# Mutating a nanobody against an endonuclease domain

A tryptophan on one of the target's helices is the most distinctive residue of this binding site, which also takes in a leucine and a phenylalanine on an adjoining strand. The target is an endonuclease domain-containing protein from Chloroflexota, possibly just one domain of it, and the binder is a 118-residue nanobody.

Target sequence: MGDKPNTHTDPVIYDDIKQLARHMRRNPTPAEDLIWQRIRKKQVHGFRFRRQHAIERFIVDFYCFEARLVLEIDGGIHNEPGHAANDEERQRYLESLGLHVLRFTNAQVMHKTDAVVHVIGEWLTKYGASIASQPGRK

Starting nanobody: QVQLVETGGGLVQPGGSLKLSCAASGSNLDFIQQGWYRQAPGKQRELVATMYFNGVTVSEDSVKGRFTISRDNAKNTVYLQMNSLKPEDTAVYYCNARQKGASSSNYWGQGTQVTVSS

Modelled complex:
Amino acid sequence: MGDKPNTHTDPVIYDDIKQLARHMRRNPTPAEDLIWQRIRKKQVHGFRFRRQHAIERFIVDFYCFEARLVLEIDGGIHNEPGHAANDEERQRYLESLGLHVLRFTNAQVMHKTDAVVHVIGEWLTKYGASIASQPGRK
Amino acid sequence: QVQLVETGGGLVQPGGSLKLSCAASGSNLDFIQQGWYRQAPGKQRELVATMYFNGVTVSEDSVKGRFTISRDNAKNTVYLQMNSLKPEDTAVYYCNARQKGASSSNYWGQGTQVTVSS
Repeated sequence: MGDKPNTHTDPVIYDDIKQLARHMRRNPTPAEDLIWQRIRKKQVHGFRFRRQHAIERFIVDFYCFEARLVLEIDGGIHNEPGHAANDEERQRYLESLGLHVLRFTNAQVMHKTDAVVHVIGEWLTKYGASIASQPGRK
Repeated sequence: QVQLVETGGGLVQPGGSLKLSCAASGSNLDFIQQGWYRQAPGKQRELVATMYFNGVTVSEDSVKGRFTISRDNAKNTVYLQMNSLKPEDTAVYYCNARQKGASSSNYWGQGTQVTVSS
């Protein structure tokens, strides 16, 4: 369970985004692949993630619908405050949909993979079950 | 609305130590992650250390365990303890905080200058 309906996205834009998302899933970065291998198949507390998932006009790196959790891997050069202005607009939009976003840098994923996976697991343990059981989920 | 204010910067000799503070004020000070960044003249801003909502911390390889991020929740303050400072650590240091929840925002302080020179 996890596919969102295409209710608020222009059909033409959504088709282009789905094609781009499919391409990205076939061509993961090393950091994306490292995280995917650790979270796929519900192996983190039974929560299902999808990778390169389209939400409206954006593609998110990883998404767990049940926990309303998005995981984002920043490309390293996105550490600048002013440079990230479009990222902040994107972030605010995703969060206005009721999504929570955890961000990791490429370097953190590549060099501190266990710590990153631990942070994800702790989120799901502390908040994920409560979010998944909320009435609007059914 | 959140405001972040960094303090504790200054001039220090190589090998010295400084402790930076980032005091948060405003509403909804429940952060999903907080971090310290630095920017040297003519260079891009780089991440130095991160603290997540569960207390897990990650310091970046460029500071190789010389810098430690910590937090005092009672004071809504995040710290960066900087030891064994080198001239290469000279930069403006910024703190960053991202709120939990659906209406979260990404906030930055104005920065504090750290200068390491003999």

Nothing here has been tested at the bench: all structures and effects on binding are computed. Residues are numbered sequentially along each chain, not by an antibody scheme. Each candidate carries one mutation and is compared with the baseline, the best design up to that point.

## Glycine 101 to tyrosine

Gly101, in the nanobody's CDR3, only grazes the target's Glu95, Leu99 and His100. Tyrosine in its place is predicted to be strongly deleterious. The candidate has no reliable binding mode, perhaps because this stretch of loop cannot accommodate a large ring.

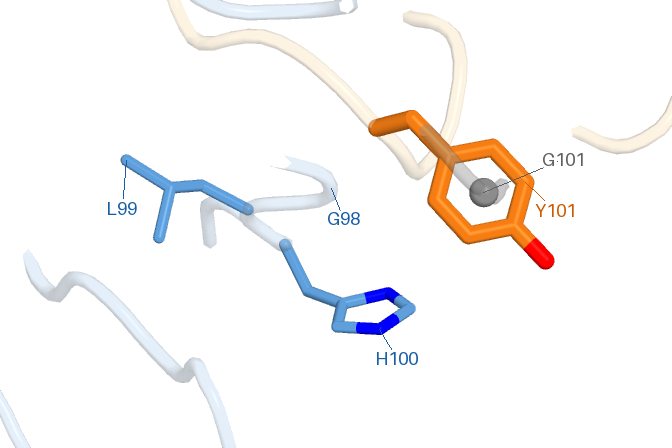
Glycine 101 to tyrosine beside the target's Gly98, Leu99 and His100, with the old residue gray, the new one orange and the target's residues blue. Dashes in these pictures mark polar contacts in a single prediction; the description keeps to bonds found in a majority of the models.

## Lysine 100 to isoleucine

The neighboring CDR3 residue, Lys100, lies against the target's Tyr127 and hydrogen-bonds to it. With isoleucine, the candidate ranks far lower, and its position on the target becomes uncertain. A short, branched hydrocarbon lacks lysine's reach and its amino group, and either could matter.

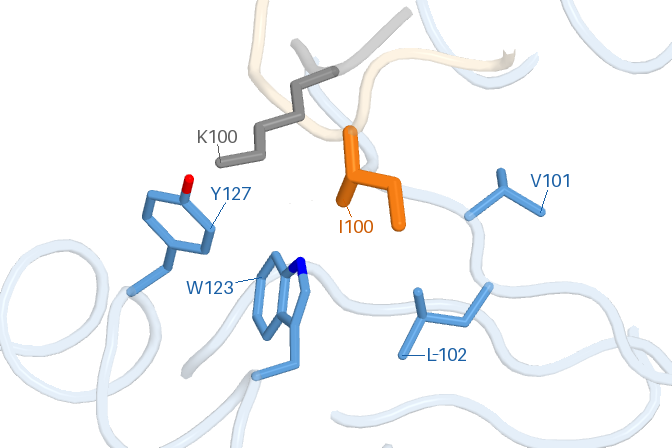
Lysine 100 to isoleucine, with the target's Val101, Leu102, Trp123 and Tyr127.

## Serine 59 to arginine

Ser59 of CDR2 forms a hydrogen bond through its backbone to the target's Lys112. Arginine is expected to hurt severely, and no dependable complex emerges. Positive charge near that lysine may be unfavorable, but the loss is not explained by a backbone bond that arginine could also make.

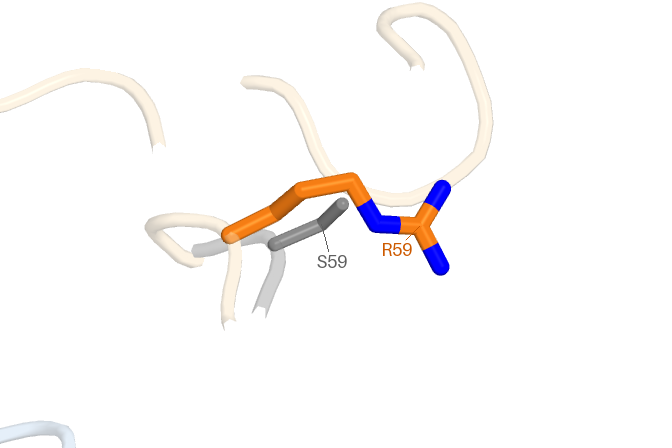
Serine 59 to arginine, with no target residue close enough to be drawn.

## Valine 58 to isoleucine

Val58, also in CDR2, rests against the target's Lys112. Lengthening it to isoleucine is expected to help. The new side chain retains that contact and also reaches the target's Gln108 and Ala115. A nonpolar group suits the hydrocarbon portions of these residues, although the wider contact need not be the cause of the gain. This candidate becomes the baseline, and Ile58 is carried forward.

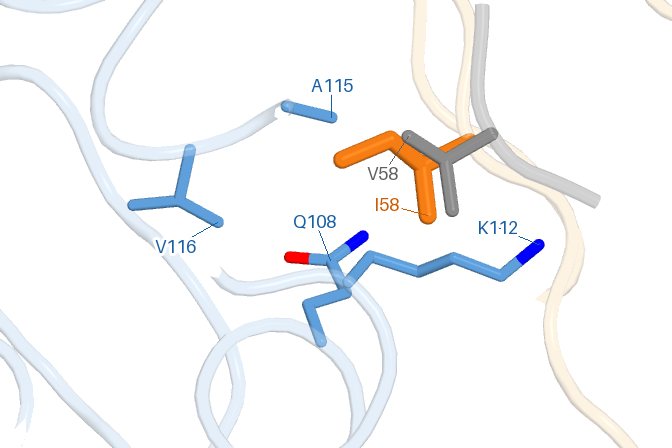
Valine 58 to isoleucine, with the target's Gln108, Lys112, Ala115 and Val116.

## Lysine 100 to leucine

In the new baseline, the nanobody's Lys100 touches both Trp123 and Tyr127 of the target, still hydrogen-bonding to the tyrosine. Leucine ranks lower. It keeps only a nonpolar contact with Tyr127, and the backbone bond from the nanobody's Gly101 to the target's His100 disappears. Taken with isoleucine, this suggests that these rings prefer a long chain with a polar tip.

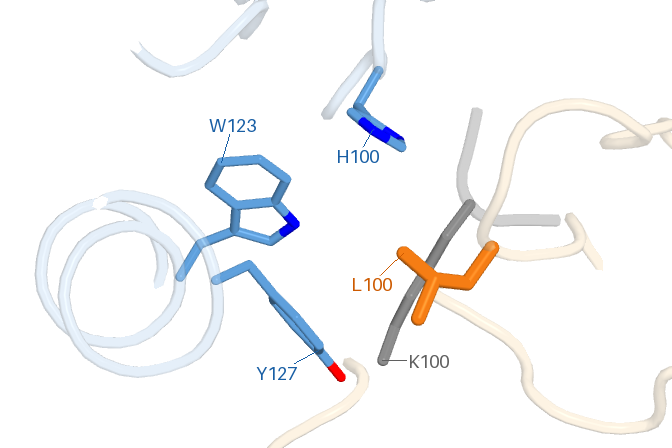
Lysine 100 to leucine, with the target's His100, Trp123 and Tyr127.

## Glycine 101 to alanine

The baseline's Gly101 hydrogen-bonds through its backbone to the target's His100. Adding a methyl group is predicted to be neutral, so the baseline stands. Ala101 makes no lasting contact, but the backbone of the nanobody's Lys100 now bonds to His100 instead. The loop seems able to adjust to a small side chain, though not to one as large as tyrosine.

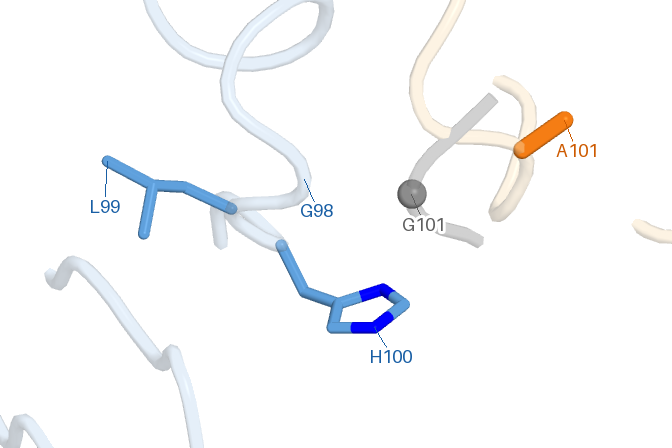
Glycine 101 to alanine, with the target's Gly98, Leu99 and His100.

## Phenylalanine 53 to leucine

Phe53 of CDR2 nestles among the target's Leu102, Glu122, Trp123 and Tyr127. The leucine candidate ranks far below the baseline and cannot be placed with confidence. Leucine is hydrophobic too, so the likely deficit is the broad, flat ring that fits against the target's aromatic residues.

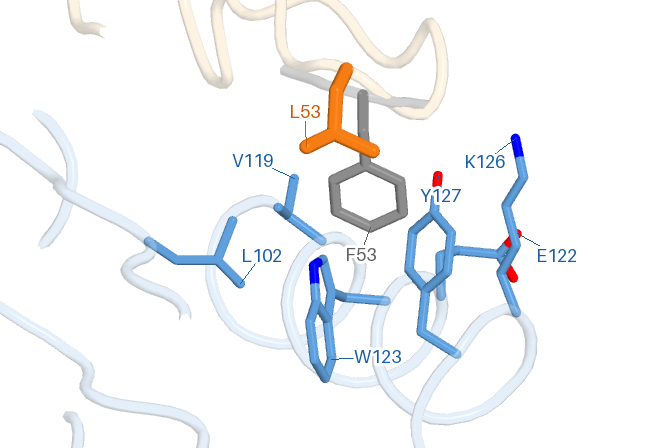
Phenylalanine 53 to leucine, with the target's Leu102, Val119, Glu122, Trp123, Lys126 and Tyr127.

## Asparagine 54 to isoleucine

Next along CDR2, Asn54 leans on the target's Glu122. Isoleucine is predicted to be highly deleterious. It still touches Glu122, but the nanobody's Tyr52 loses contact with the target's Leu102, and its Lys100 no longer hydrogen-bonds to Tyr127. Asparagine adopts turn conformations that β-branched residues resist, so the mutation may distort the loop.

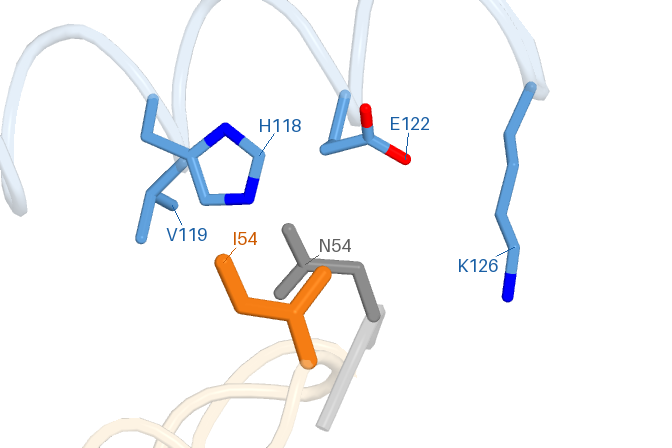
Asparagine 54 to isoleucine, with the target's His118, Val119, Glu122 and Lys126.

## Serine 105 to leucine

Ser105, in CDR3, makes only glancing contact with the target's Glu95. Leucine here is expected to hurt. It settles against Glu95, while the nanobody's Phe53 reaches the target's Lys126 and the backbone of its Ser104 bonds to Gln91. Its Lys100, however, leaves the target's Trp123. Placing a hydrophobe beside a carboxylate and giving up the tryptophan may outweigh these additions.

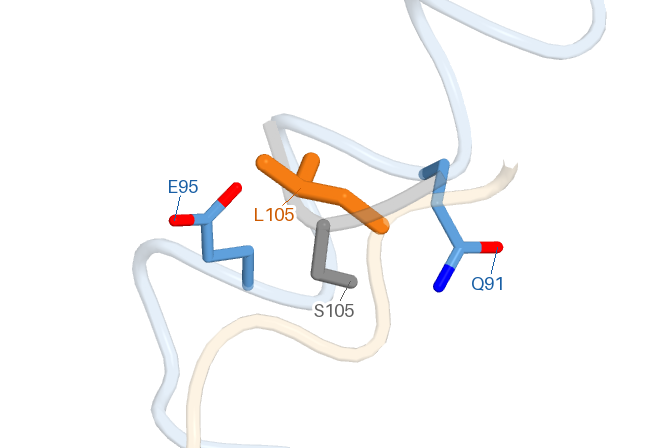
Serine 105 to leucine, with the target's Gln91 and Glu95.

## Tyrosine 52 to histidine

Tyr52 of CDR2 covers the target's Leu102, Phe104 and Val119 and hydrogen-bonds to the backbone of Arg103. Histidine ranks much lower, with no well-defined complex. Its smaller, more polar ring is probably a poor partner for this hydrophobic patch.

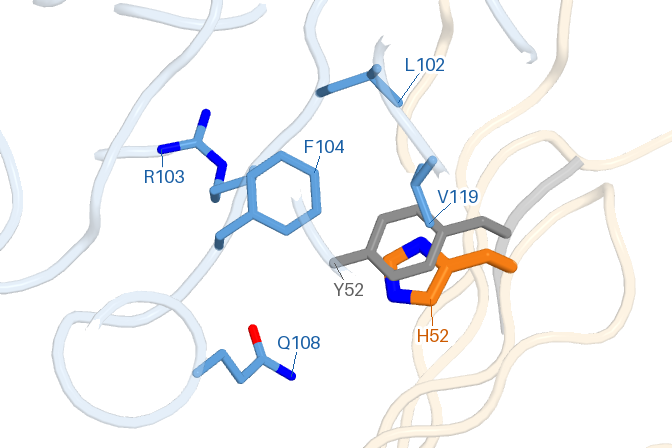
Tyrosine 52 to histidine, with the target's Leu102, Arg103, Phe104, Gln108 and Val119.

## Isoleucine 32 to methionine

From CDR1, Ile32 presses against the target's Leu102 and Trp123. A large loss is predicted for methionine, and the nanobody no longer has a reliable placement. Both residues are nonpolar, which suggests that isoleucine's compact, branched shape fits where a longer, flexible chain does not.

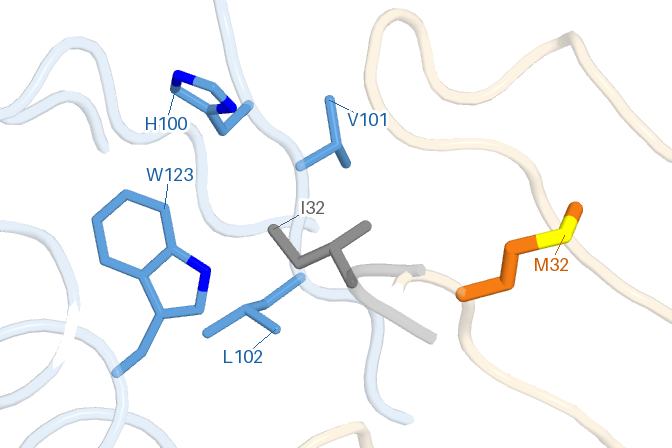
Isoleucine 32 to methionine, with the target's His100, Val101, Leu102 and Trp123.

## Phenylalanine 53 to methionine

This mutation replaces the CDR2 ring that contacts the target's Leu102, Glu122, Trp123 and Tyr127. Methionine is expected to hurt badly. As with leucine, the binding mode is left unresolved, strengthening the inference that this position needs an aromatic surface as well as hydrophobicity.

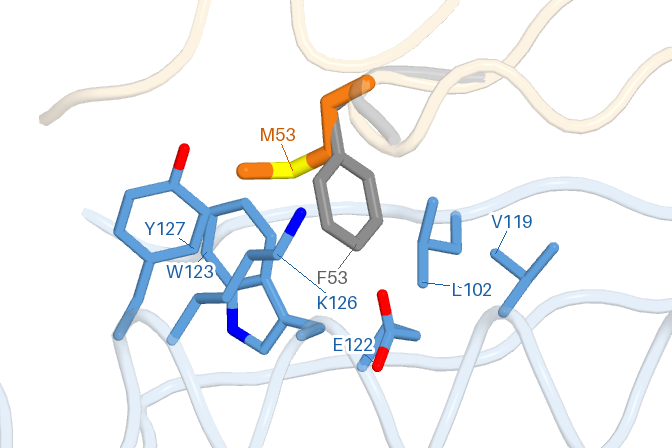
Phenylalanine 53 to methionine, laid onto the earlier design's pose, with the target's Leu102, Val119, Glu122, Trp123, Lys126 and Tyr127.

## Isoleucine 58 to alanine

The nanobody's Ile58 spans the target's Gln108, Lys112 and Ala115. Cut back to alanine, it ranks about level with the baseline, which keeps isoleucine. Ala58 touches only Gln108. The nanobody also loses the bond from its Thr50 to Gln108 and the contact of its Asn54 with the target's Glu122. The contacts do not explain this tolerance, and it casts doubt on bulk as the reason isoleucine outranks valine.

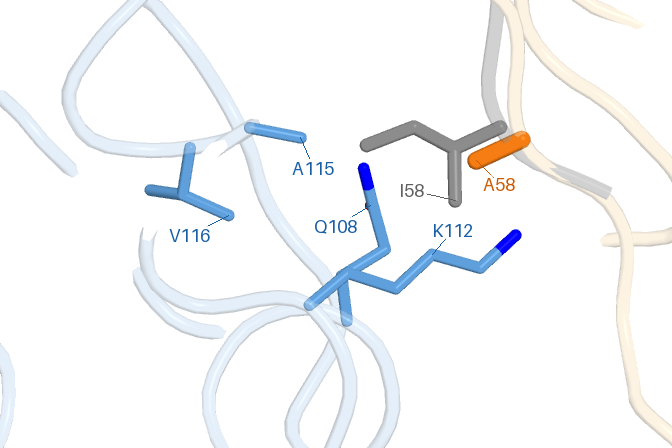
Isoleucine 58 to alanine, with the target's Gln108, Lys112, Ala115 and Val116.

## Tyrosine 52 to isoleucine

The nanobody's Tyr52 lies over the target's Leu102, Phe104 and Val119, with a hydrogen bond to the Arg103 backbone. Exchanging it for isoleucine is predicted to be severely deleterious, and no convincing complex forms. Isoleucine matches the patch's nonpolar character but probably cannot cover it as a six-membered ring does.

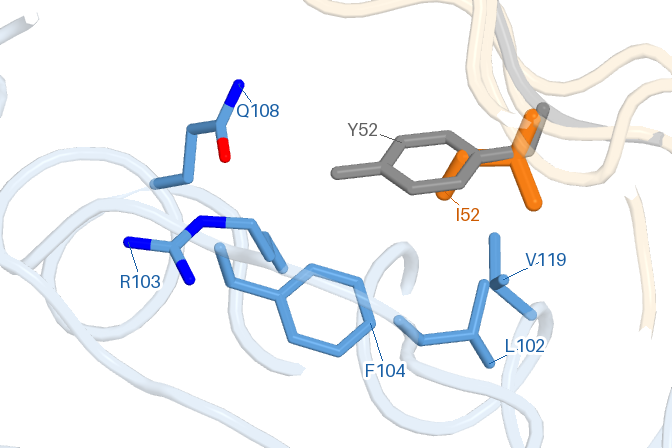
Tyrosine 52 to isoleucine, laid onto the earlier design's pose, with the target's Leu102, Arg103, Phe104, Gln108 and Val119.

## Asparagine 54 to tyrosine

Asn54 in CDR2 contacts the target's Glu122. The tyrosine candidate ranks far lower. Its ring touches both Glu122 and Lys126, and the nanobody's Phe53, Val56 and Arg98 gain contacts with the target's Val119, His118 and Val101 backbone, respectively. Its Gln33 no longer rests on the target's Arg103. These changes hardly account for so large a drop, but both replacements suggest that the loop favors a small polar residue here.

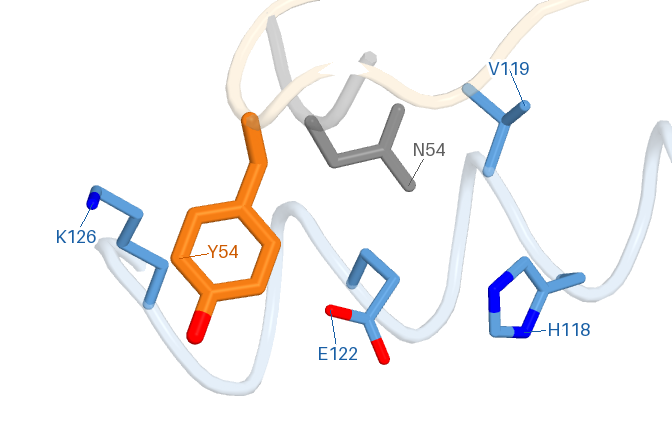
Asparagine 54 to tyrosine, with the target's His118, Val119, Glu122 and Lys126.

## Tyrosine 52 to phenylalanine

This mutation removes only the hydroxyl from the nanobody's Tyr52, which contacts the target's Leu102, Phe104 and Val119 and bonds to the Arg103 backbone. It is predicted to be beneficial, and the candidate becomes the baseline. Phe52 gives up the hydrogen bond and Leu102 but stays on Phe104 and Val119, while the nanobody's Phe53 now reaches Val119 too. Without a polar group to bury, the paired rings may settle better on the hydrophobic surface.

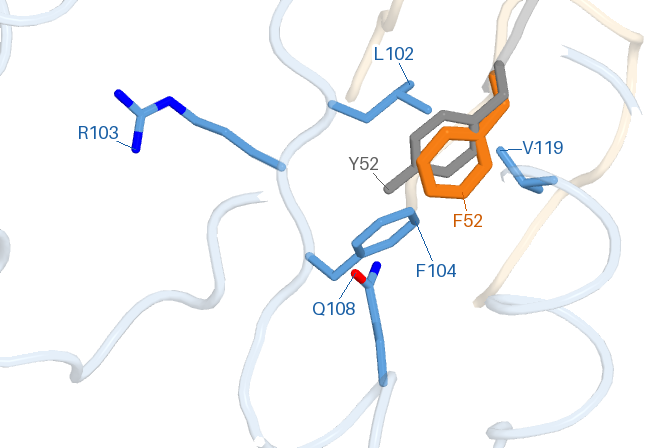
Tyrosine 52 to phenylalanine, with the target's Leu102, Arg103, Phe104, Gln108 and Val119.

## The resulting design

The best design overall combines valine 58 to isoleucine with tyrosine 52 to phenylalanine. It ranks far higher than the starting nanobody, and its predicted interface is moderately confident.

Final nanobody: QVQLVETGGGLVQPGGSLKLSCAASGSNLDFIQQGWYRQAPGKQRELVATMFFNGVTISEDSVKGRFTISRDNAKNTVYLQMNSLKPEDTAVYYCNARQKGASSSNYWGQGTQVTVSS

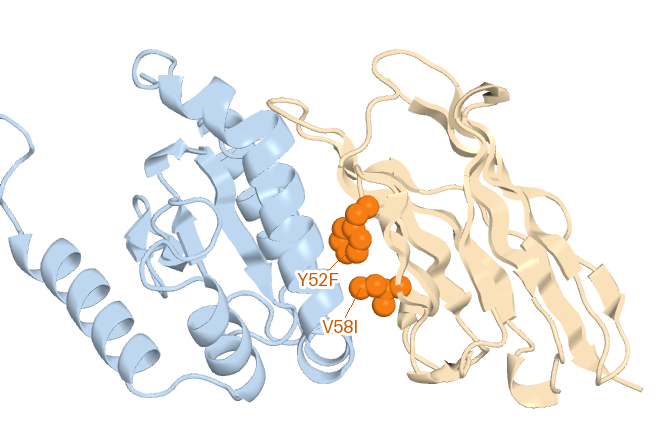
The whole final complex, with the target pale blue, the nanobody pale orange and the side chains that differ from the start as orange spheres.

## What this target wants from a binder

The predictions favor close nonpolar coverage of the target's Leu102, Phe104, Val119, Trp123 and Tyr127. On the nanobody, this means phenylalanine at positions 52 and 53, a compact, branched isoleucine at 32, and lysine at 100 to lie along the target's aromatic rings and bond to Tyr127. Position 58 is more permissive, accepting isoleucine or alanine.

Around this core, the nanobody's Gln33, Thr50, Glu60, Asp61 and Arg98 supply modelled hydrogen bonds, though their importance is untested. Small residues are favored nearby, with asparagine at 54, serine at 59 and 105, and glycine or alanine at 101.

The predictions disfavor aliphatic substitutes for either CDR2 ring, histidine at 52, methionine at 32, branched hydrocarbons at 100, and bulky replacements at 54, 59, 101 or 105. At this site, additional contacts alone do not signal stronger predicted binding.